# Designing a minibinder for an AlpA family phage regulatory protein

How can one small protein cover nonpolar side chains while accommodating both positive and negative charges nearby? That is the problem posed by this site on an AlpA family phage regulatory protein from Gammaproteobacteria. Every structure and binding effect described here is computed rather than measured.

Target sequence: MSSLSEMAKRLGVSRMTLSHYANGTRGMGNFPKPVAGVLSGSVLYAWHEVADWLYQQNKISQPDYDVAKAAGAF

Starting binder, 86 residues: SSELERKRRGLANIVRYFVEDQARKMLRKAKKGELEAAKLKKLIKIIKNLVKRAEKLNLPKKARMAKSLLAMAEKFLPKVEARENA

The two are predicted to dock like this:
């Protein structure tokens, strides 16, 4: 499980861009839903779901996706 | 900042976190005898690509970090292959 900030760093994308995907203001929608922390305000996501979504939406390249898959869960 | 600087910063973060995580994981698996030659070969391909990308974007410190991880993986590979073929 990972925060948007942590995922942004490890995927090499901006935190703001991920936030816009998560709140639906950018991208084609259906960004993965949080898996924890919604009520506490420390929102966490499943790493593999976010990496897959970004790849399927052409937001990260194949080499970056390969790195993300090799890194496994964070 | 410019688009190029954003790409350099993004790749620098990718390399830093990947190298840190994979070095720790590789050492842990080596101690447990869990390293697999097929997975190491795949990892080596990914690391070589990261070195090339870091050099292309003029990130010499990150290229050195990735080369260090590459050297570690290449050192383990023949030992793992020998074990698997025994």
């Amino acid at each position: 499980m990972s925060s948007l900030s942590e995922m942004a760093k490890r995927l090499g994308v901006s935190r703001m861009t991920l936030s816009h995907y998560a709140n639906g203001t950018r991208g084609m929608g259906n960004f993965p839903k949080p898996v924890a922390g919604v009520l506490s305000g420390s929102v966490l996501y499943a790493w593999h779901e976010v990496a897959d979504w970004l790849y399927q939406q052409n937001k990260i390249s194949q080499p970056d996706y390969d790195v993300a898959k090799a890194a496994g869960a964070f | 900042s410019s688009e190029l600087e954003r790409k350099r910063r993004g790749l620098a973060n990718i390399v830093r976190y990947f190298v840190e995580d994979q070095a720790r994981k590789m050492l842990r698996k080596a101690k447990k005898g869990e390293l697999e030659a097929a997975k190491l070969k795949k990892l080596i391909k990914i690391i070589k690509n990261l070195v090339k990308r870091a050099e292309k974007l003029n990130l010499p410190k990150k290229a050195r970090m990735a080369k260090s991880l590459l050297a570690m993986a290449e050192k383990f590979l023949p030992k793992v292959e020998a074990r698997e073929n025994a």

The target offers basic Lys9 and Arg10, acidic Glu6, Asp64 and Asp66, and nonpolar Leu11, Val67, Ala70, Ala71 and Phe74. Each round alters the current lead, meaning the best binder so far, beginning with the starting design.

## Round 1

What does Gly10Ala/Tyr17Thr, in the binder's first helix, do?

Prediction: The variant scores far below the starting design. Binder Tyr17 originally rests against target Lys9 and Arg10, while Gly10 only grazes target Gly12. The variant cannot be placed reliably on the target, so its contacts are unknown and neither change can be singled out.

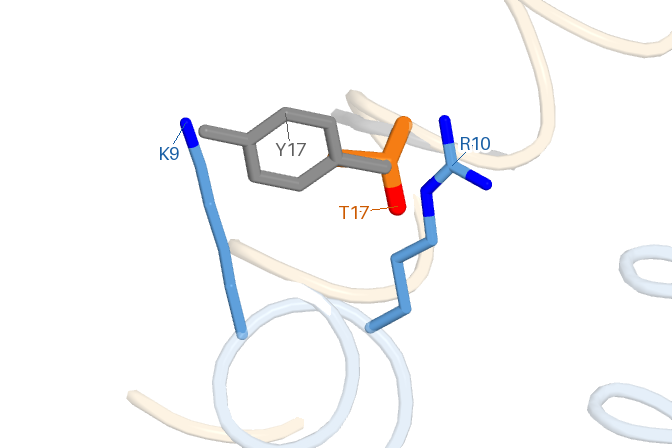
Tyr17Thr is shown with the old side chain in gray, the new one in orange, and target Lys9 and Arg10 in blue. In every panel, a dashed line is a polar contact in that particular model; the text follows the consensus of the predictions, so the two can differ.

## Round 2

How does Ile14Arg/Arg53Glu, spanning the first and second helices, fare?

Prediction: It is predicted to bind far more weakly, with no dependable bound arrangement. In the lead, Ile14 lies against target Leu11 and Gly12, and Arg53 forms a salt bridge with target Asp64. Putting charge into a nonpolar contact and facing one acid with another are both plausible costs.

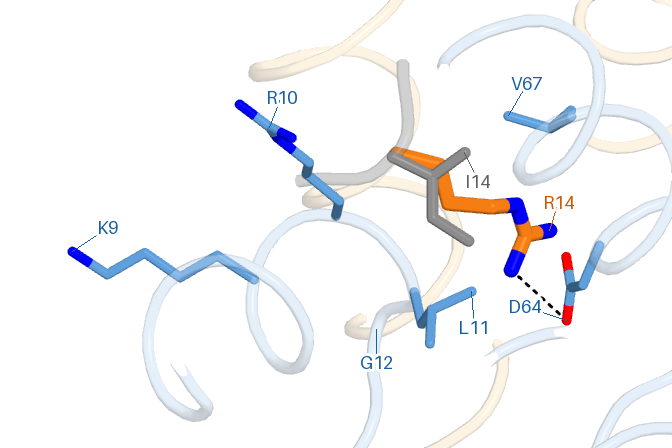
Ile14Arg is shown with target residues including Leu11, Gly12, Asp64 and Val67.

## Round 3

What follows from Ile46Asn/Arg53Leu, both in the second helix?

Prediction: The modelled interface deteriorates sharply, leaving the binder's placement uncertain. Binder Ile46 normally meets target Asp66 and Val67, and polar asparagine is probably a poor partner for that valine. Leucine at position 53 also has no charge to offer target Asp64.

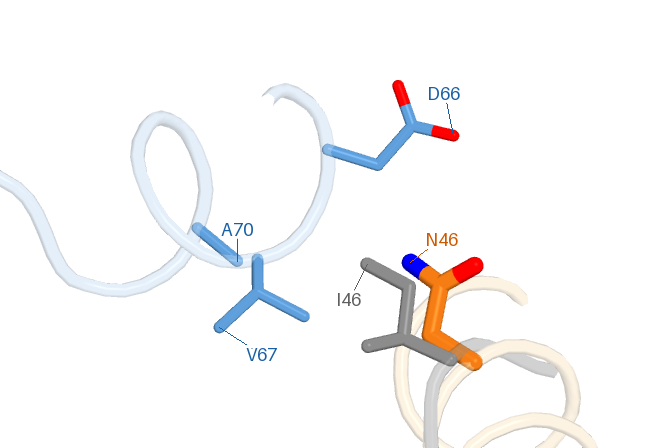
Ile46Asn is overlaid on the lead's pose beside target Asp66, Val67 and Ala70.

## Round 4

Does Asn13Tyr/Tyr17Gln, in the first helix, help or hurt?

Prediction: It is expected to hurt greatly. The lead's Asn13 touches target Lys9, and its Tyr17 covers target Lys9 and Arg10. The changes effectively move an aromatic ring back by one helical turn, where it may fit poorly, but there is no trustworthy complex in which to check this.

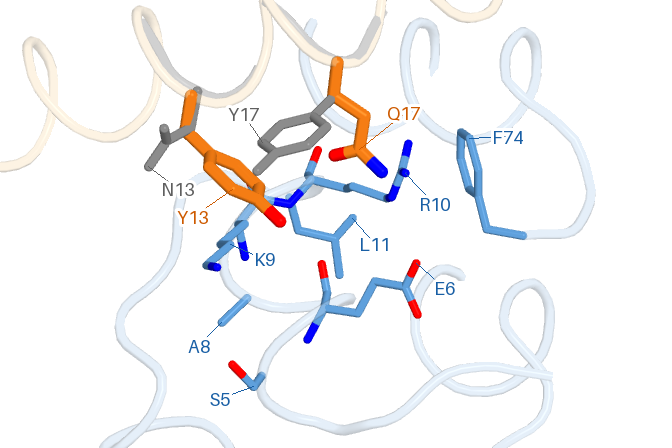
Asn13Tyr/Tyr17Gln is superimposed on the lead's pose near target Glu6, Lys9 and Arg10.

## Round 5

What is the effect of Phe18Val/Asp21Arg, also in the first helix?

Prediction: The pair is predicted to impair binding severely, and no convincing complex emerges. Binder Phe18 ordinarily sits on target Val67 and Ala70, while Asp21 pairs with target Arg10 and touches Phe74. Valine may be too short to replace the ring, and arginine would turn a charge attraction into repulsion.

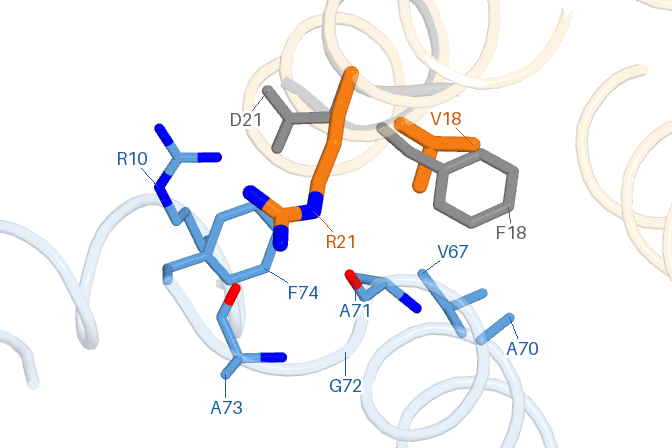
Phe18Val/Asp21Arg is placed on the lead's pose with target Arg10, Val67, Ala70 and Phe74.

## Round 6

Where does Gly10Ser/Asp21Leu stand against the current lead?

Prediction: It scores far below, without a settled position on the target. Binder Gly10 has little contact to lose, whereas leucine cannot reproduce the salt bridge from Asp21 to target Arg10. That loss is a reasonable explanation, although the serine may contribute.

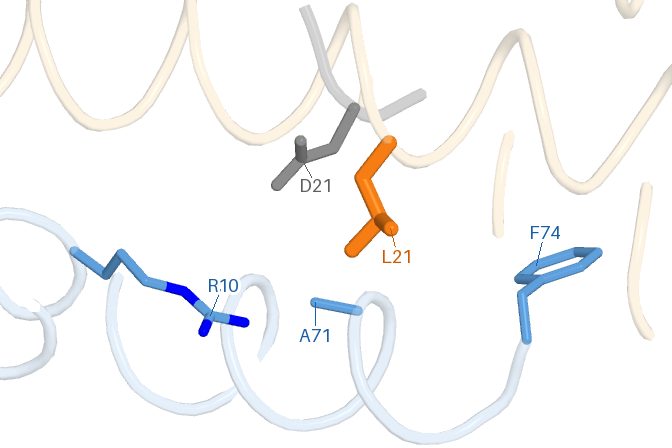
Asp21Leu appears with target Arg10, Ala71 and Phe74.

## Round 7

What happens when Gly10Leu/Phe18Leu puts two leucines into the first helix?

Prediction: The variant is predicted to bind much more weakly. Leucine keeps binder position 18 nonpolar but lacks the broad ring that covers target Val67 and Ala70. At position 10, it adds bulk near target Gly12. Either could spoil the fit, and the bound geometry is too uncertain to say which.

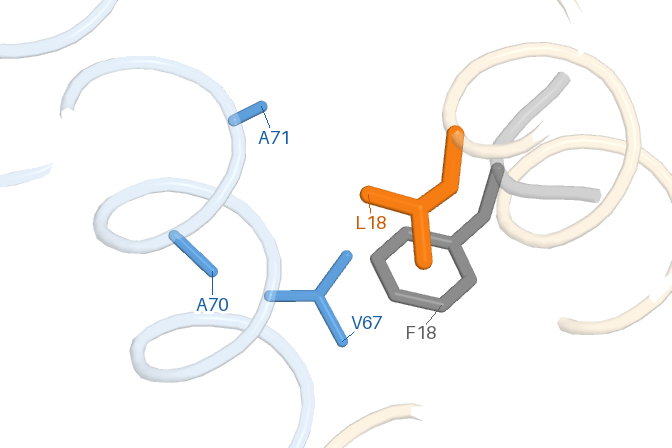
Phe18Leu is drawn beside target Val67, Ala70 and Ala71.

## Round 8

How does the binder respond to Tyr17Met/Ile46Thr?

Prediction: The modelled interface deteriorates greatly, and no new contacts can be trusted. A flexible chain replaces the ring beside target Lys9 and Arg10, while threonine brings a hydroxyl to the position facing target Val67. Burying that hydroxyl could be costly, though its effect is not isolated.

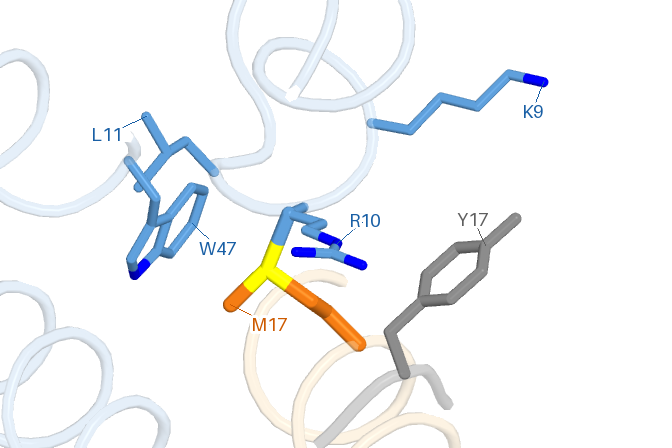
Tyr17Met is shown with target Lys9, Arg10, Leu11 and Trp47.

## Round 9

What should be expected from Phe18His/Asp21Pro?

Prediction: These changes are expected to hurt badly, with no reliable docking. Histidine is more polar than the phenylalanine that meets target Val67 and Ala70. Proline removes the charge partner of target Arg10 and, lacking a backbone amide hydrogen, may also distort the binder's first helix.

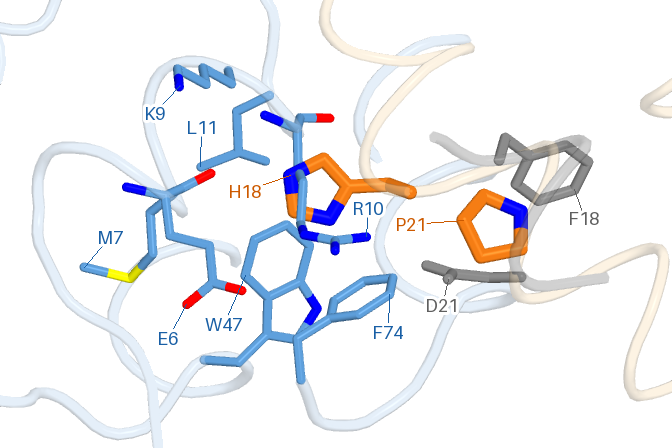
Phe18His/Asp21Pro is overlaid on the lead's pose with target residues including Arg10, Leu11 and Phe74.

## Round 10

How do the neighboring changes Tyr17Glu/Phe18Val turn out?

Prediction: The variant scores far below the current lead, still the starting design. Glutamate might seem suited to target Lys9 and Arg10, but no credible complex supports that pairing. Phe18Val also features in round 5, which suggests, without proving, that less coverage of target Val67 and Ala70 is costly.

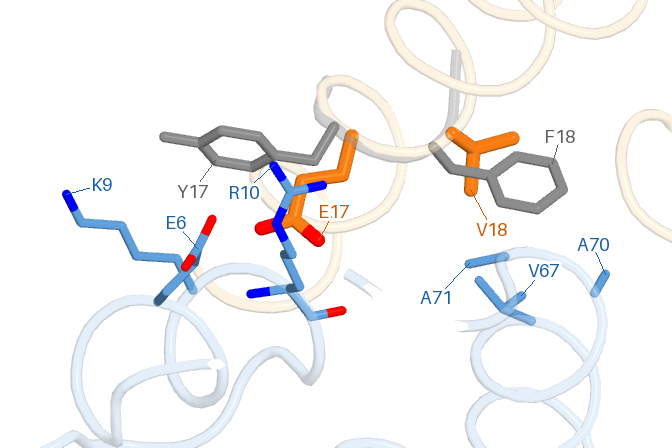
Tyr17Glu/Phe18Val is set on the lead's pose near target Lys9, Arg10, Val67 and Ala70.

## Round 11

What does Glu20Arg/Ile46Val, in the first and second helices, do?

Prediction: It is predicted to improve binding, and both changes are carried forward. Binder Val46 keeps contact with target Val67 and trades Asp66 for Ala70, a sensible setting for a small nonpolar side chain. Binder Glu20 has no persistent partner, and its replacement lies near the like charge of target Arg10, which does not explain a gain.

Elsewhere, binder Phe18 reaches target Ala71, and binder Met26 and Leu40 meet target Phe74. The benefit may come from this wider nonpolar fit, though neither change can claim it alone.

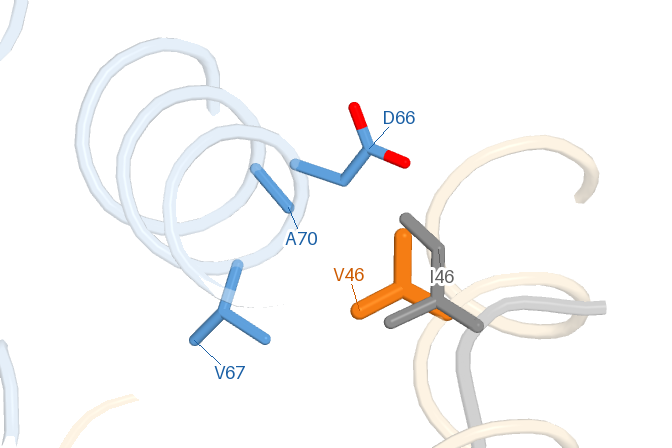
Ile46Val appears beside target Asp66, Val67 and Ala70.

## Round 12

How does the new lead fare with Arg16His/Tyr17Thr in its first helix?

Prediction: It is predicted to bind far more tightly, and this variant becomes the current lead. Binder Thr17 lies against target Lys9 and Arg10, as tyrosine does, while position 16 has no lasting contact before or after. Binder Arg20 gains a salt bridge to target Glu6, Ile14 reaches target Asp64, and Gln22 meets target Ala71, although Phe18 leaves target Ala70.

The smaller threonine may let the helix settle differently. Yet the same change is part of the large predicted loss in round 1, so the accompanying change or the altered background probably matters, and threonine cannot take sole credit.

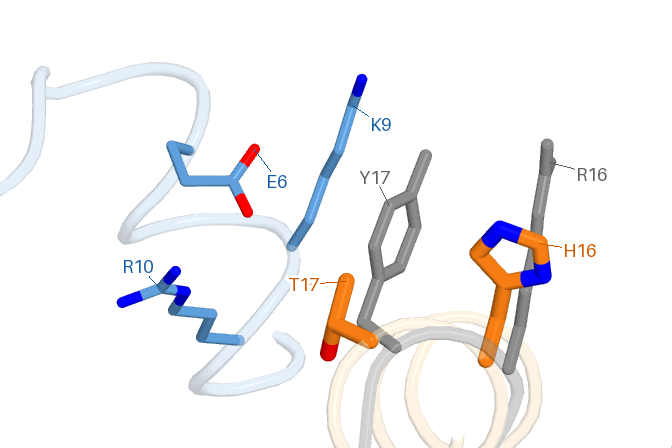
Arg16His/Tyr17Thr is drawn with target Glu6, Lys9 and Arg10.

## Round 13

What comes of Lys31Arg/Leu43Lys, in the first and second helices?

Prediction: The variant scores below the current lead and is set aside. Binder Leu43 rests on target Phe74, whereas Lys43 only brushes target Ala70. Binder Met26 also loses that phenylalanine, and position 31 has no steady contact either way. Binder Phe18 regains target Ala70 and Gln22 hydrogen-bonds to the backbone of target Ala71, apparently too little to offset the lost packing.

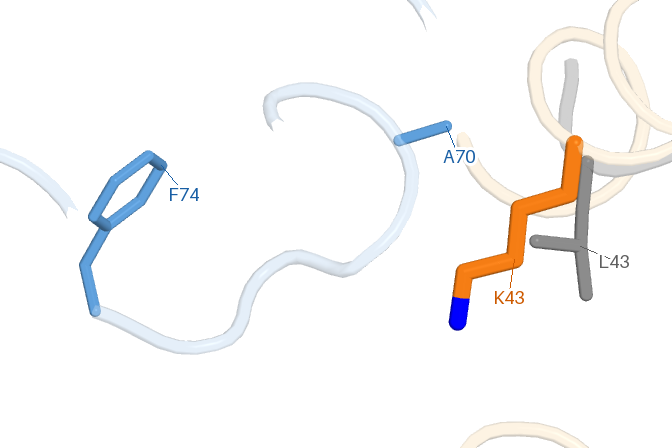
Leu43Lys is shown with target Ala70 and Phe74.

## Round 14

What does the combination Glu5Arg/Leu43Lys give?

Prediction: It is predicted to impair binding, so the lead stands. Binder position 5, in the first helix, has no steady partner in either form. Here Lys43 does touch target Phe74 and hydrogen-bonds to the backbone of Ala70. Binder Phe18 and Gln22 make the same gains as in round 13, but Arg20 loses its salt bridge to target Glu6.

Leu43Lys is the likely common cause, though never tested alone. A charged side chain may suit this nonpolar neighborhood less well even when it finds contacts.

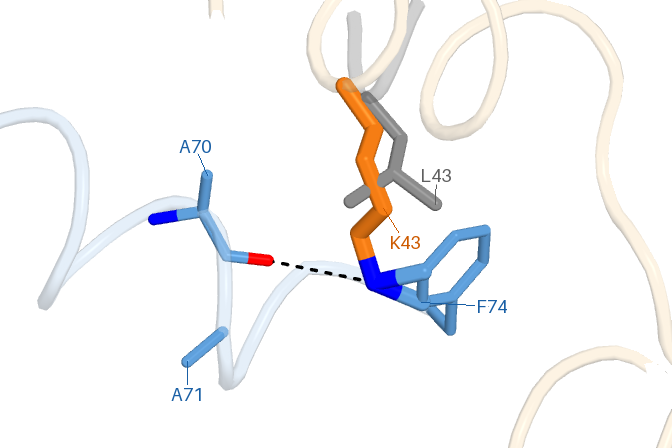
Leu43Lys appears with target Ala70, Ala71 and Phe74.

## Round 15

Does Arg20Pro/Lys39Val help or hurt?

Prediction: It is expected to hurt greatly, and the binding geometry becomes uncertain. Proline cannot keep the salt bridge to target Glu6 and may bend the binder's first helix. In the second helix, Lys39 hydrogen-bonds to the backbone of target Ala73 and lies along Phe74. Valine's side chain has neither that reach nor a hydrogen-bond donor.

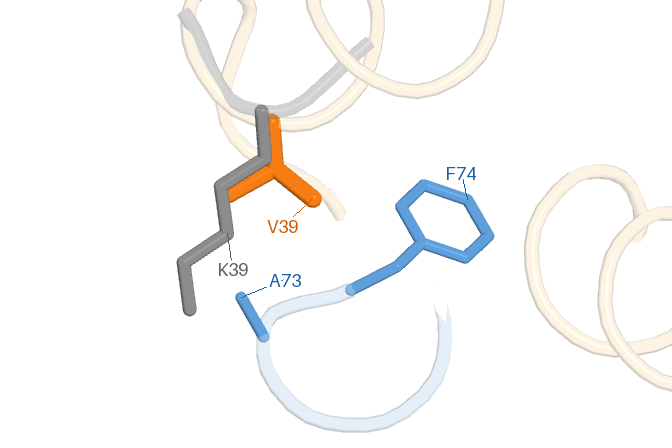
Lys39Val is superimposed on the lead's pose beside target Ala73 and Phe74.

## Round 16

How does Ile14Leu/Asp21Thr, in the first helix, compare with the current lead?

Prediction: It is predicted to bind far more weakly, with no well-defined complex. Binder Ile14 nestles among target Leu11, Gly12, Asp64 and Val67, where even different branching could matter. Threonine at position 21 would ease the like-charge encounter with target Glu6 but forfeit the salt bridge to Arg10, possibly the greater cost.

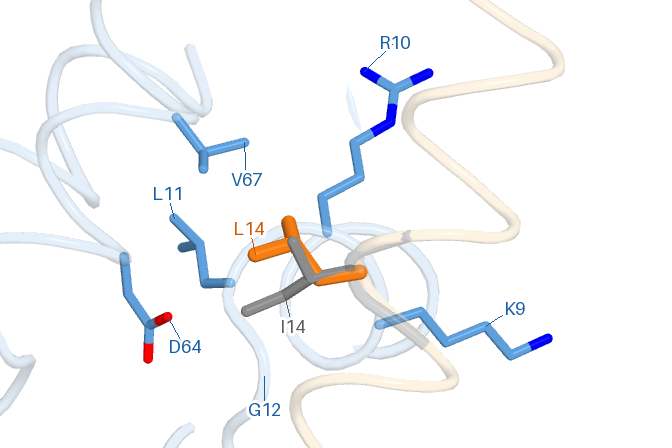
Ile14Leu is overlaid on the lead's pose among target Leu11, Gly12, Asp64 and Val67.

## The design and the site

The best design overall comes from round 12. It carries Arg16His/Tyr17Thr/Glu20Arg/Ile46Val, scores far above the start, and has a confidently predicted interface.

Final sequence: SSELERKRRGLANIVHTFVRDQARKMLRKAKKGELEAAKLKKLIKVIKNLVKRAEKLNLPKKARMAKSLLAMAEKFLPKVEARENA

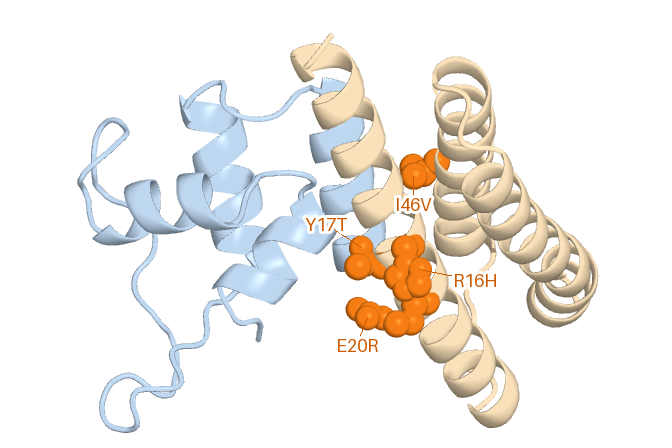
The final complex shows the target in pale blue and the binder in pale orange, with side chains that differ from the start as orange spheres.

The predictions favor a nonpolar center, with binder Ile14, Phe18, Val46 and Leu50 gathered around target Val67. They also favor surrounding target Phe74 with binder Met26, Leu35, Leu40 and Leu43, while binder Lys25, Lys29 and Lys39 hydrogen-bond to the nearby target backbone.

Around these patches, the preferred charges are complementary: binder Arg20 with target Glu6, binder Asp21 with target Arg10, and binder Arg53 with target Asp64. Binder position 17 needs no aromatic ring, since threonine serves when accompanied by His16, Arg20 and Val46.

Because every change comes in a pair, rules for single positions remain inferences. Within that limit, the predictions favor keeping Gly10, Ile14, Phe18 and the salt bridges in the binder, and avoiding polar side chains at position 46, lysine at position 43, and proline within the first helix.